# Single-residue replacements in a minibinder against a SnoaL-like domain-containing protein

The target is a SnoaL-like domain-containing protein from an Actinomycetes bacterium. The binder covers a surface of mixed character. One target helix supplies the positively charged K56, R59 and K63, the greasy L60 and L64, and the acidic D53. Beside it lie a proline-rich loop with P44 and P46, a loop carrying H95 and T96, and the end of the chain, where F132, A133 and D134 sit. The surface therefore offers greasy patches between charged groups.

The binder is an 81-residue minibinder with four helices. Its first two helices and the loop between them face the target helix, helix 3 reaches T96, and helix 4 lies against P44. Each mutant below carries one replacement in the parent sequence, meaning the best design so far. All structures and binding outcomes here are computed estimates; none has been measured.

Target sequence: MTAEFSAVEAARECLDMIQAFDIAGAAGRFAPEGVLELPMRPEPLPRQLRGADIEKFMRLLPKLFARLDFVERRYHQSTTPTSAVVEYRGDAVTHTGKPYLNTYIGVFEFDDQGRVLLWREYFDPLVLQQTFAD

Starting binder sequence: NELDRRILRKVRELSDIEEDDYPSYLTQFGIFKDMSDESIKVILGFDEEEVKRFKEIAEEFMEAVKKGEGEEFFRRFRRRA

Predicted complex (target, then binder):
């Protein structure tokens, strides 16, 4: 880790890649041992994803949404230099034309090479469920 | 049967998962089971018969998972399909 590394900038880049549907780029940011954690997922869905499972999950996003924007971002630098927290909103539309509006908190932890060790994403699972329920 | 084979193939193709990748199948059925028929048709490319059968399978699958029998259910279902 160098004085030039910014956990806030690294987190912003991860969000930008998902928003652009650059799935290979986003998944490629993870360290081999990195974890995508989704604590709000309903049982029995896996709440921790590792390795190839990260990209497999992320590839669902462009299948679910025609457009997914992350707006109203507020970045918080942790006292730990390699960690950041982001508050943001999801503003999206499904392929059937339904709006999806959600609120997120993302906790990011990076290794000494700037790769993602943890991306823990909190969201409202009821909003997600209702968007696709009709 | 052929309907069940088509369903498994389309689920597998959505995220390029392997035939024996139980965690991925659990995730796919778990995510889509609560969606509207229209959403499932659009996302998974299912017709009406496929959507109806998919939801039946998902219900049985989730019940088996609650009993700790999810892997056994998936193994049996895959063999029969």
């Amino acid at each position: 880790m160098t004085a030039e590394f910014s956990a806030v900038e690294a987190a912003r880049e991860c969000l930008d890649m998902i928003q652009a549907f650059d799935i290979a780029g986003a998944a490629g940011r993870f360290a081999p041992e990195g974890v995508l954690e989704l604590p709000m997922r309903p049982e029995p869905l896996p709440r921790q994803l590792r390795g190839a499972d990260i990209e497999k999950f992320m590839r669902l996003l462009p299948k679910l949404f025609a457009r997914l924007d992350f707006v109203e971002r507020r970045y918080h630098q942790s006292t730990t230099p390699t960690s950041a927290v982001v508050e943001y909103r999801g503003d999206a539309v499904t392929h059937t034309g339904k709006p999806y509006l959600n609120t997120y908190i993302g906790v990011f932890e990076f290794d000494d090479q700037g790769r993602v060790l943890l991306w823990r994403e909190y969201f409202d699972p009821l909003v997600l469920q209702q968007t696709f329920a009709d | 049967n052929e309907l069940d084979r088509r369903i498994l193939r389309k689920v597998r193709e959505l995220s390029d998962i392997e035939e024996d990748d139980y965690p991925s199948y659990l995730t796919q059925f778990g995510i889509f089971k609560d969606m509207s028929d229209e959403s499932i048709k659009v996302i998974l490319g299912f017709d009406e018969e496929e959507v109806k059968r998919f939801k039946e399978i998902a219900e049985e699958f989730m019940e088996a998972v609650k009993k700790g029998e999810g892997e056994e259910f998936f193994r049996r279902f895959r063999r029969r399909a």

## 1. M35F

M35 lies in the loop after helix 2 of the binder, where its flexible, greasy side chain rests against the target's F132. The replacement puts an aromatic ring there.

With M35F, the binder is predicted to bind the target about as before, and the parent sequence is unchanged. F35 keeps the contact with F132 and adds one with L64, while the neighboring S36 gains contact with A133. One greasy side chain probably substitutes for another here, with the extra contact adding little.

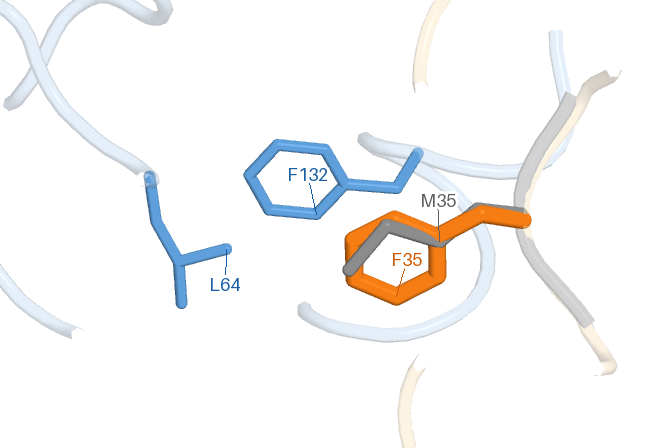
Close-up of M35F, with the old side chain in gray, the new one in orange and the target's L64 and F132 in blue. Only one of the repeated predictions is pictured each time, with dashes for its possible hydrogen bonds; the text goes by what most predictions agree on, which may be fewer bonds.

## 2. S24A

S24 sits in helix 2 of the binder, at the margin of the interface, with only slight contact to the target's D53 and K56. Alanine removes its hydroxyl group.

The complex between the target and the S24A variant is modelled to bind about as tightly as the parent sequence, which stays in place. A24 has no lasting contact with the target, although Q28 now touches L60. The small change is plausible because the serine contributes so little to begin with.

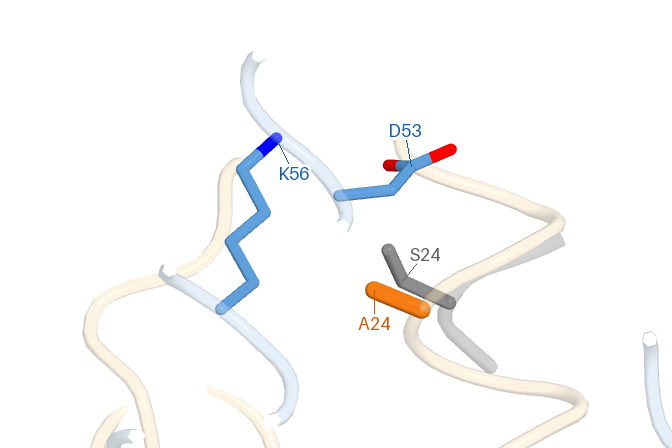
Close-up of S24A with the target's D53 and K56.

## 3. L14I

L14, near the end of helix 1, lays a greasy side chain against L60 and K63 of the target. Isoleucine has the same number of atoms but branches closer to the backbone.

The interaction between the target and the L14I variant is, by prediction, essentially unaffected, so L14 remains in the parent sequence. I14 touches the same two target residues, and I43 picks up a contact with K63. Similar size and greasiness likely explain the similar result.

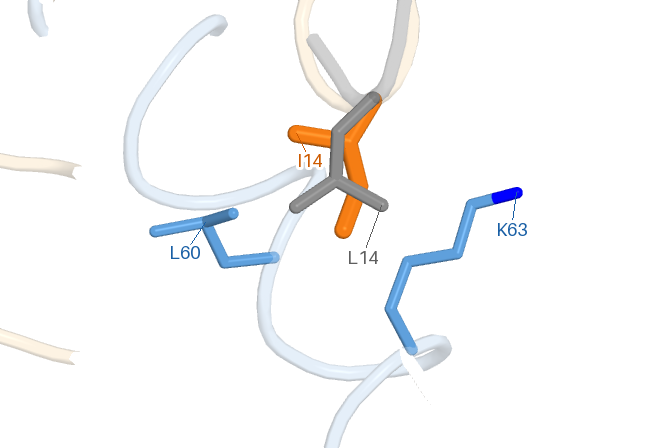
Close-up of L14I with the target's L60 and K63.

## 4. S15R

S15 ends helix 1. Its side chain forms a hydrogen bond to the backbone of the target's K56. Arginine is much longer and carries a positive charge.

If one had to sum up S15R in a word, the prediction would be neutral, and S15 is retained. R15 still bonds to the backbone of K56 and now also lies against K56, R59 and L60. Elsewhere, L14 loses L60, and the S36 side chain loses its hydrogen bond to F132. The added contacts may be offset by those losses and by placing a positive charge near two others.

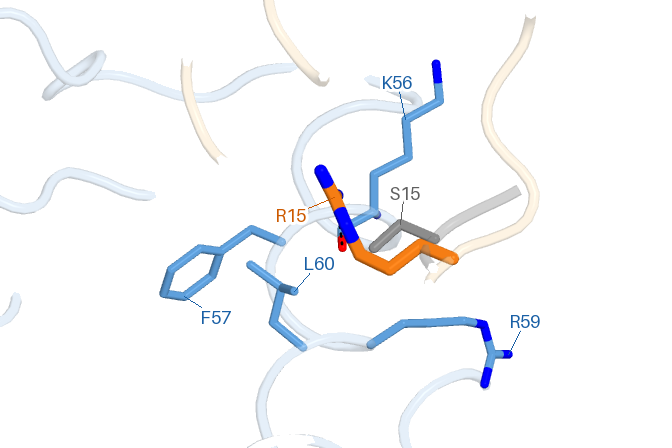
Close-up of S15R with the target's K56, F57, R59 and L60.

## 5. D34Q

D34, in helix 2 of the binder, is only loosely near the target's Q129 and A133. Glutamine is slightly longer and has no charge.

With the parent sequence as the baseline, D34Q is predicted to lower affinity for the target, and D34 stays. Q34 makes equally slight contact, now with P42 and Q129, while S36 gains A133. These contacts do not explain the loss. Removal of the negative charge may matter, but nothing at the interface confirms it.

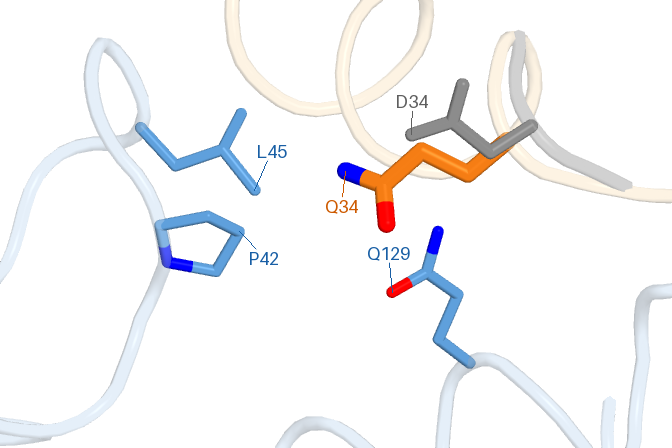
Close-up of D34Q with the target's P42, L45 and Q129.

## 6. S36K

S36 lies in the loop between helices 2 and 3, against the end of the target chain. Its backbone and its side chain each hydrogen-bond to the backbone of F132, and it also touches D134. Lysine brings a long, positively charged side chain.

With S36K, the binder may well bind the target less avidly, according to the prediction, so the parent sequence keeps S36. K36 retains the backbone pairing with F132 and the contact with D134, but the side-chain hydrogen bond is gone, and I43 no longer touches F132. Opposite charge near D134 apparently does not make up for a bulkier side chain in this spot.

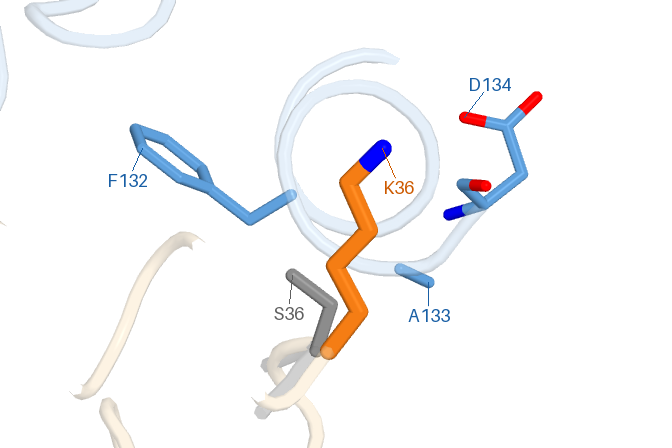
Close-up of S36K with the target's F132, A133 and D134.

## 7. S36T

The same serine, with the same two hydrogen bonds to F132 and contact with D134, is now replaced by threonine. Threonine keeps the hydroxyl and adds one methyl group.

The complex between the target and the S36T variant is expected to bind less tightly than the parent sequence, which again keeps S36. T36 holds the backbone pairing and touches both A133 and D134, yet its side chain no longer bonds to F132. Even a small increase in size may be unwelcome here.

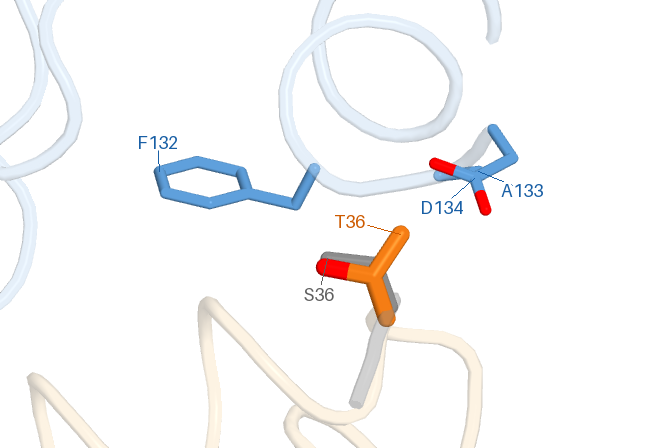
Close-up of S36T with the target's F132, A133 and D134.

## 8. P23V

P23 is at the start of helix 2 in the binder and has no steady contact with the target. Valine is similar in size, greasy and without proline's rigid ring.

The interaction between the target and the P23V variant benefits, by prediction, and V23 is carried forward in the parent sequence. V23 now lies against D53. Q28 also reaches L60, and S36 reaches A133. The likeliest reason is the new contact at a position that had none, though the changes elsewhere may contribute.

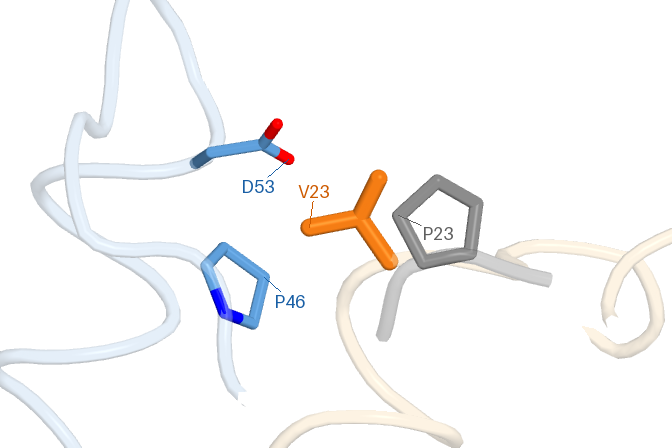
Close-up of P23V with the target's P46 and D53.

## 9. S15W

In the current parent, S15 hydrogen-bonds to R59 through its backbone and touches L60. The replacement installs tryptophan, the largest side chain, at this helix end.

Summed up in a word, S15W is predicted to be worse, and S15 is kept. W15 still meets L60, and F32 joins it there, but the backbone bond to R59 disappears. L14 and Q28 both lose L60, and L26 loses P46. A side chain this large probably displaces its neighbors.

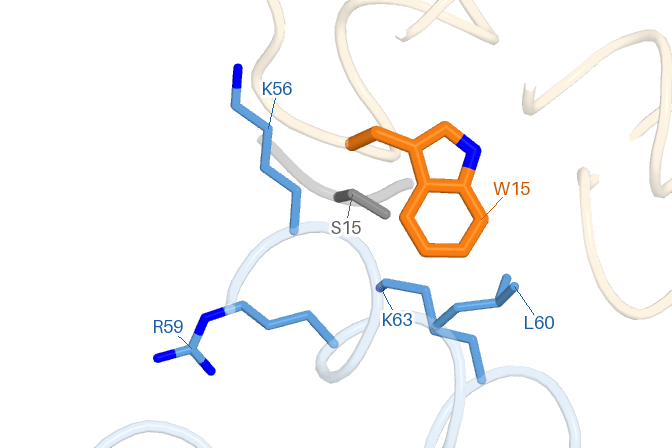
Close-up of S15W with the target's K56, R59, L60 and K63.

## 10. K66L

K66 lies in helix 4 and has no steady contact with the target, though M62 and V65 on the same helix rest against P44. Leucine exchanges its charge for a compact, greasy side chain.

Against the parent sequence as baseline, K66L is predicted to raise affinity for the target, and L66 is carried forward alongside V23. L66 touches P44, and the backbone of D16 forms a hydrogen bond to R59. A greasy side chain suits a proline surface better than a charged one, which fits the result.

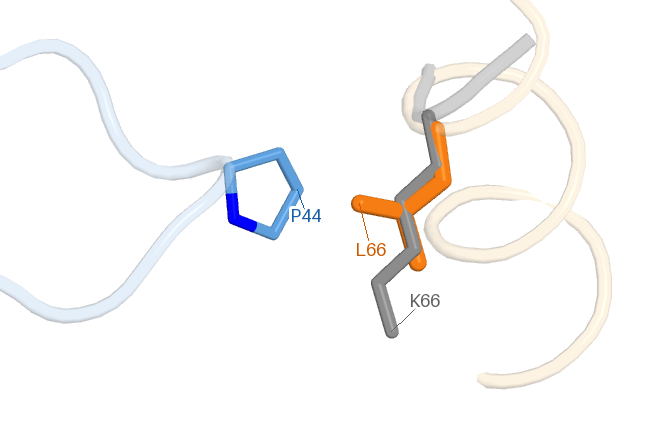
Close-up of K66L with the target's P44.

## 11. L66G

The new L66, resting against P44, is replaced by glycine, which has no side chain beyond a hydrogen.

With L66G, the binder may well bind the target less avidly, the model suggests, and L66 stays. G66 has no steady contact with the target. Far away, S15 also loses its backbone bond to R59 and its contacts with R59 and L60. Loss of the greasy side chain is the simplest explanation, and it agrees with the comparison between lysine and leucine.

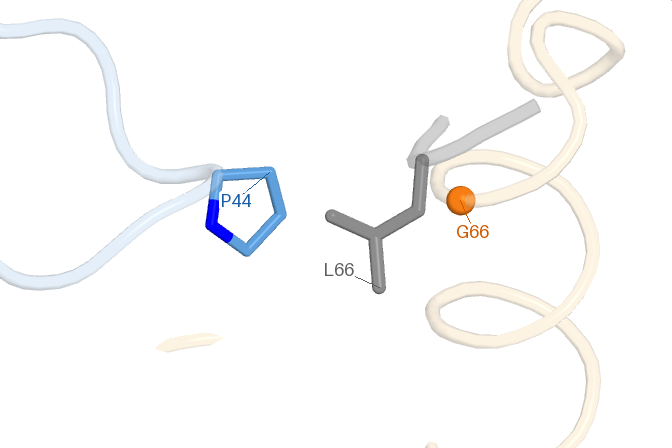
Close-up of L66G with the target's P44.

## 12. S36K

Lysine at position 36 is tried again, now in a parent containing V23 and L66. Here S36 pairs with F132 through its backbone and touches A133 and D134.

The complex between the target and this S36K variant is predicted to bind far less tightly than the parent sequence, which keeps S36. K36 preserves all those local contacts, but S15 loses R59 and L60, and the D16 backbone loses its bond to R59. The local contacts do not account for so large a drop. Still, the direction matches the earlier lysine, and side-chain size remains a reasonable suspect.

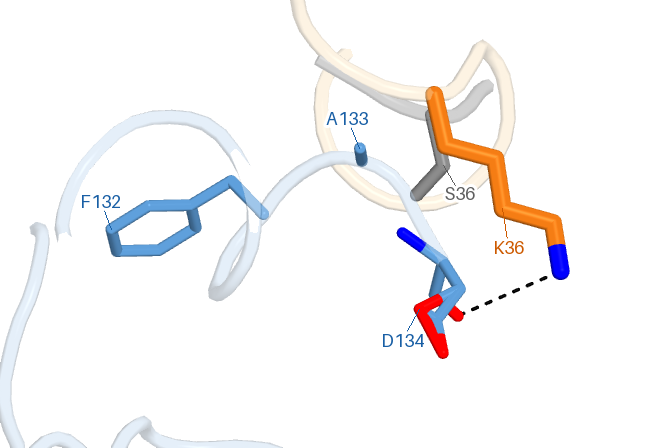
Close-up of S36K in the later parent, with the target's F132, A133 and D134.

## 13. Q28L

Q28, in helix 2 of the binder, lays its polar side chain against the target's L60. Leucine is about as large but greasy.

The interaction between the target and the Q28L variant suffers, by prediction, and Q28 remains. L28 still touches L60, so the greasy match gains no new partner. Meanwhile S15 loses its backbone bond to R59 and its contacts with R59 and L60, which may be where the cost arises.

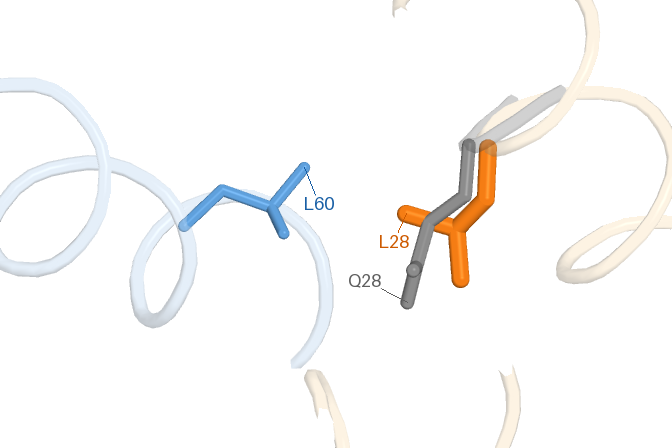
Close-up of Q28L with the target's L60.

## 14. S15I

S15 again holds R59 through a backbone hydrogen bond and touches R59 and L60. Isoleucine is greasy and branched, larger than serine but much smaller than tryptophan.

To sum up S15I in a word, the prediction says much better, and I15 joins V23 and L66 in the parent sequence. I15 keeps the backbone bond and the contacts with R59 and L60, and adds K56. F32 also reaches L60, while L14 lets go of it. A medium-sized, uncharged, greasy side chain probably covers L60 without the crowding expected of tryptophan or the added charge of arginine.

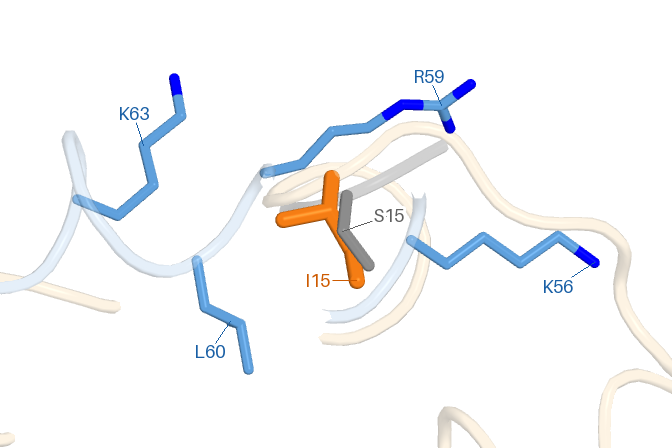
Close-up of S15I with the target's K56, R59, L60 and K63.

## 15. V42H

V42, in helix 3 of the binder, rests against the target's T96. Histidine is larger, polar and aromatic.

With the parent sequence as the baseline, V42H is predicted to keep affinity for the target about level, and V42 stays. H42 touches T96 just as valine does. This contact seems tolerant of both size and polarity.

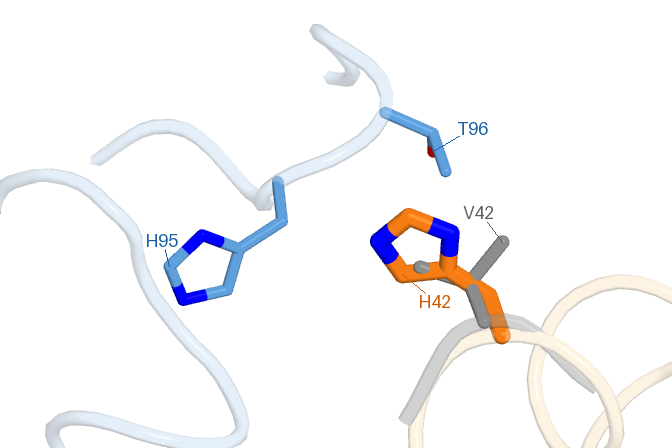
Close-up of V42H with the target's H95 and T96.

## 16. E38K

E38, also in helix 3, touches T96 as well. Lysine reverses its charge from negative to positive.

With E38K, the binder is expected to bind the target much as before, and E38 is retained. K38 keeps the contact with T96. Since threonine is uncharged, the sign of the charge facing it may matter little.

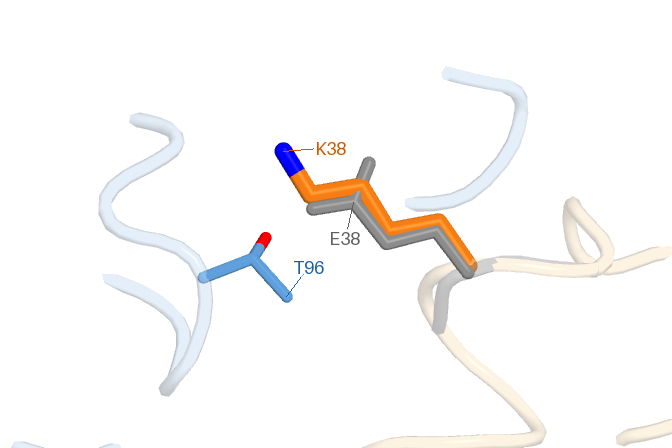
Close-up of E38K with the target's T96.

## 17. E48D

E48, in helix 4, has no steady contact with the target. Aspartate carries the same charge on a side chain one carbon shorter.

The complex between the target and the E48D variant is modelled to bind about as tightly as the parent sequence, which is unchanged. D48 also makes no steady contact, so a small change away from the interface plausibly has little effect.

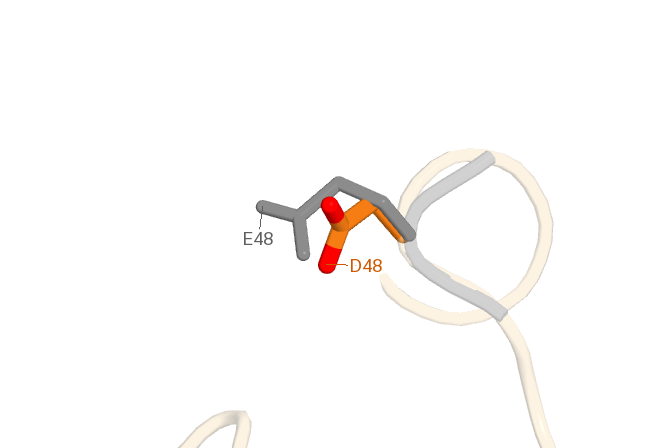
Close-up of E48D, with no target residue close enough to be drawn.

## Overall best design

The best design combines S15I, P23V and K66L, and is predicted to bind far better than the starting binder.

Final binder sequence: NELDRRILRKVRELIDIEEDDYVSYLTQFGIFKDMSDESIKVILGFDEEEVKRFKEIAEEFMEAVLKGEGEEFFRRFRRRA

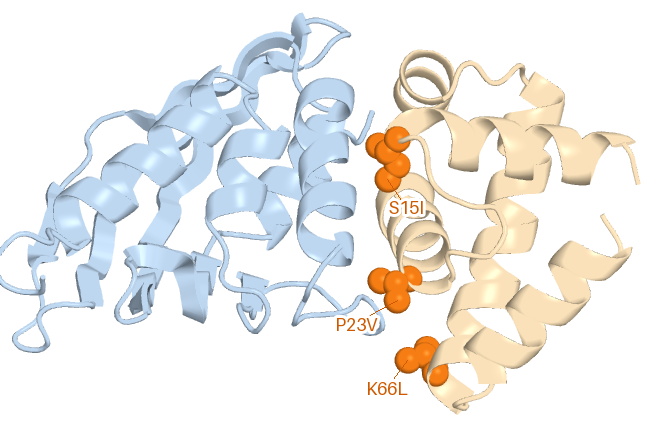
The whole final complex, with the target in pale blue, the binder in pale orange and the side chains that differ from the start as orange spheres.

## What this target wants from a binder

The predictions favor greasy side chains of moderate size facing the target's helix and its proline loop. Position 15 carries the largest predicted gain: isoleucine suits the surface around K56, R59 and L60, arginine brings no clear change from serine, and tryptophan is worse. At position 66, leucine against P44 is favored over both lysine and glycine. Position 23 favors valine over proline, beside D53.

Position 36 calls for a small side chain at the end of the target chain. Serine is preferred to threonine once and to lysine twice, even with D134 nearby. Q28 is best left polar although it faces L60, and D34 is best left acidic, for reasons the contacts leave open.

Other positions are more forgiving. Leucine or isoleucine serves at 14, and methionine or phenylalanine at 35, so a greasy side chain appears sufficient at each. Around T96, positions 38 and 42 tolerate changes of charge or polarity. The things to avoid are bulk at position 36, an oversized ring at position 15, and an empty or charged side chain facing P44 from position 66.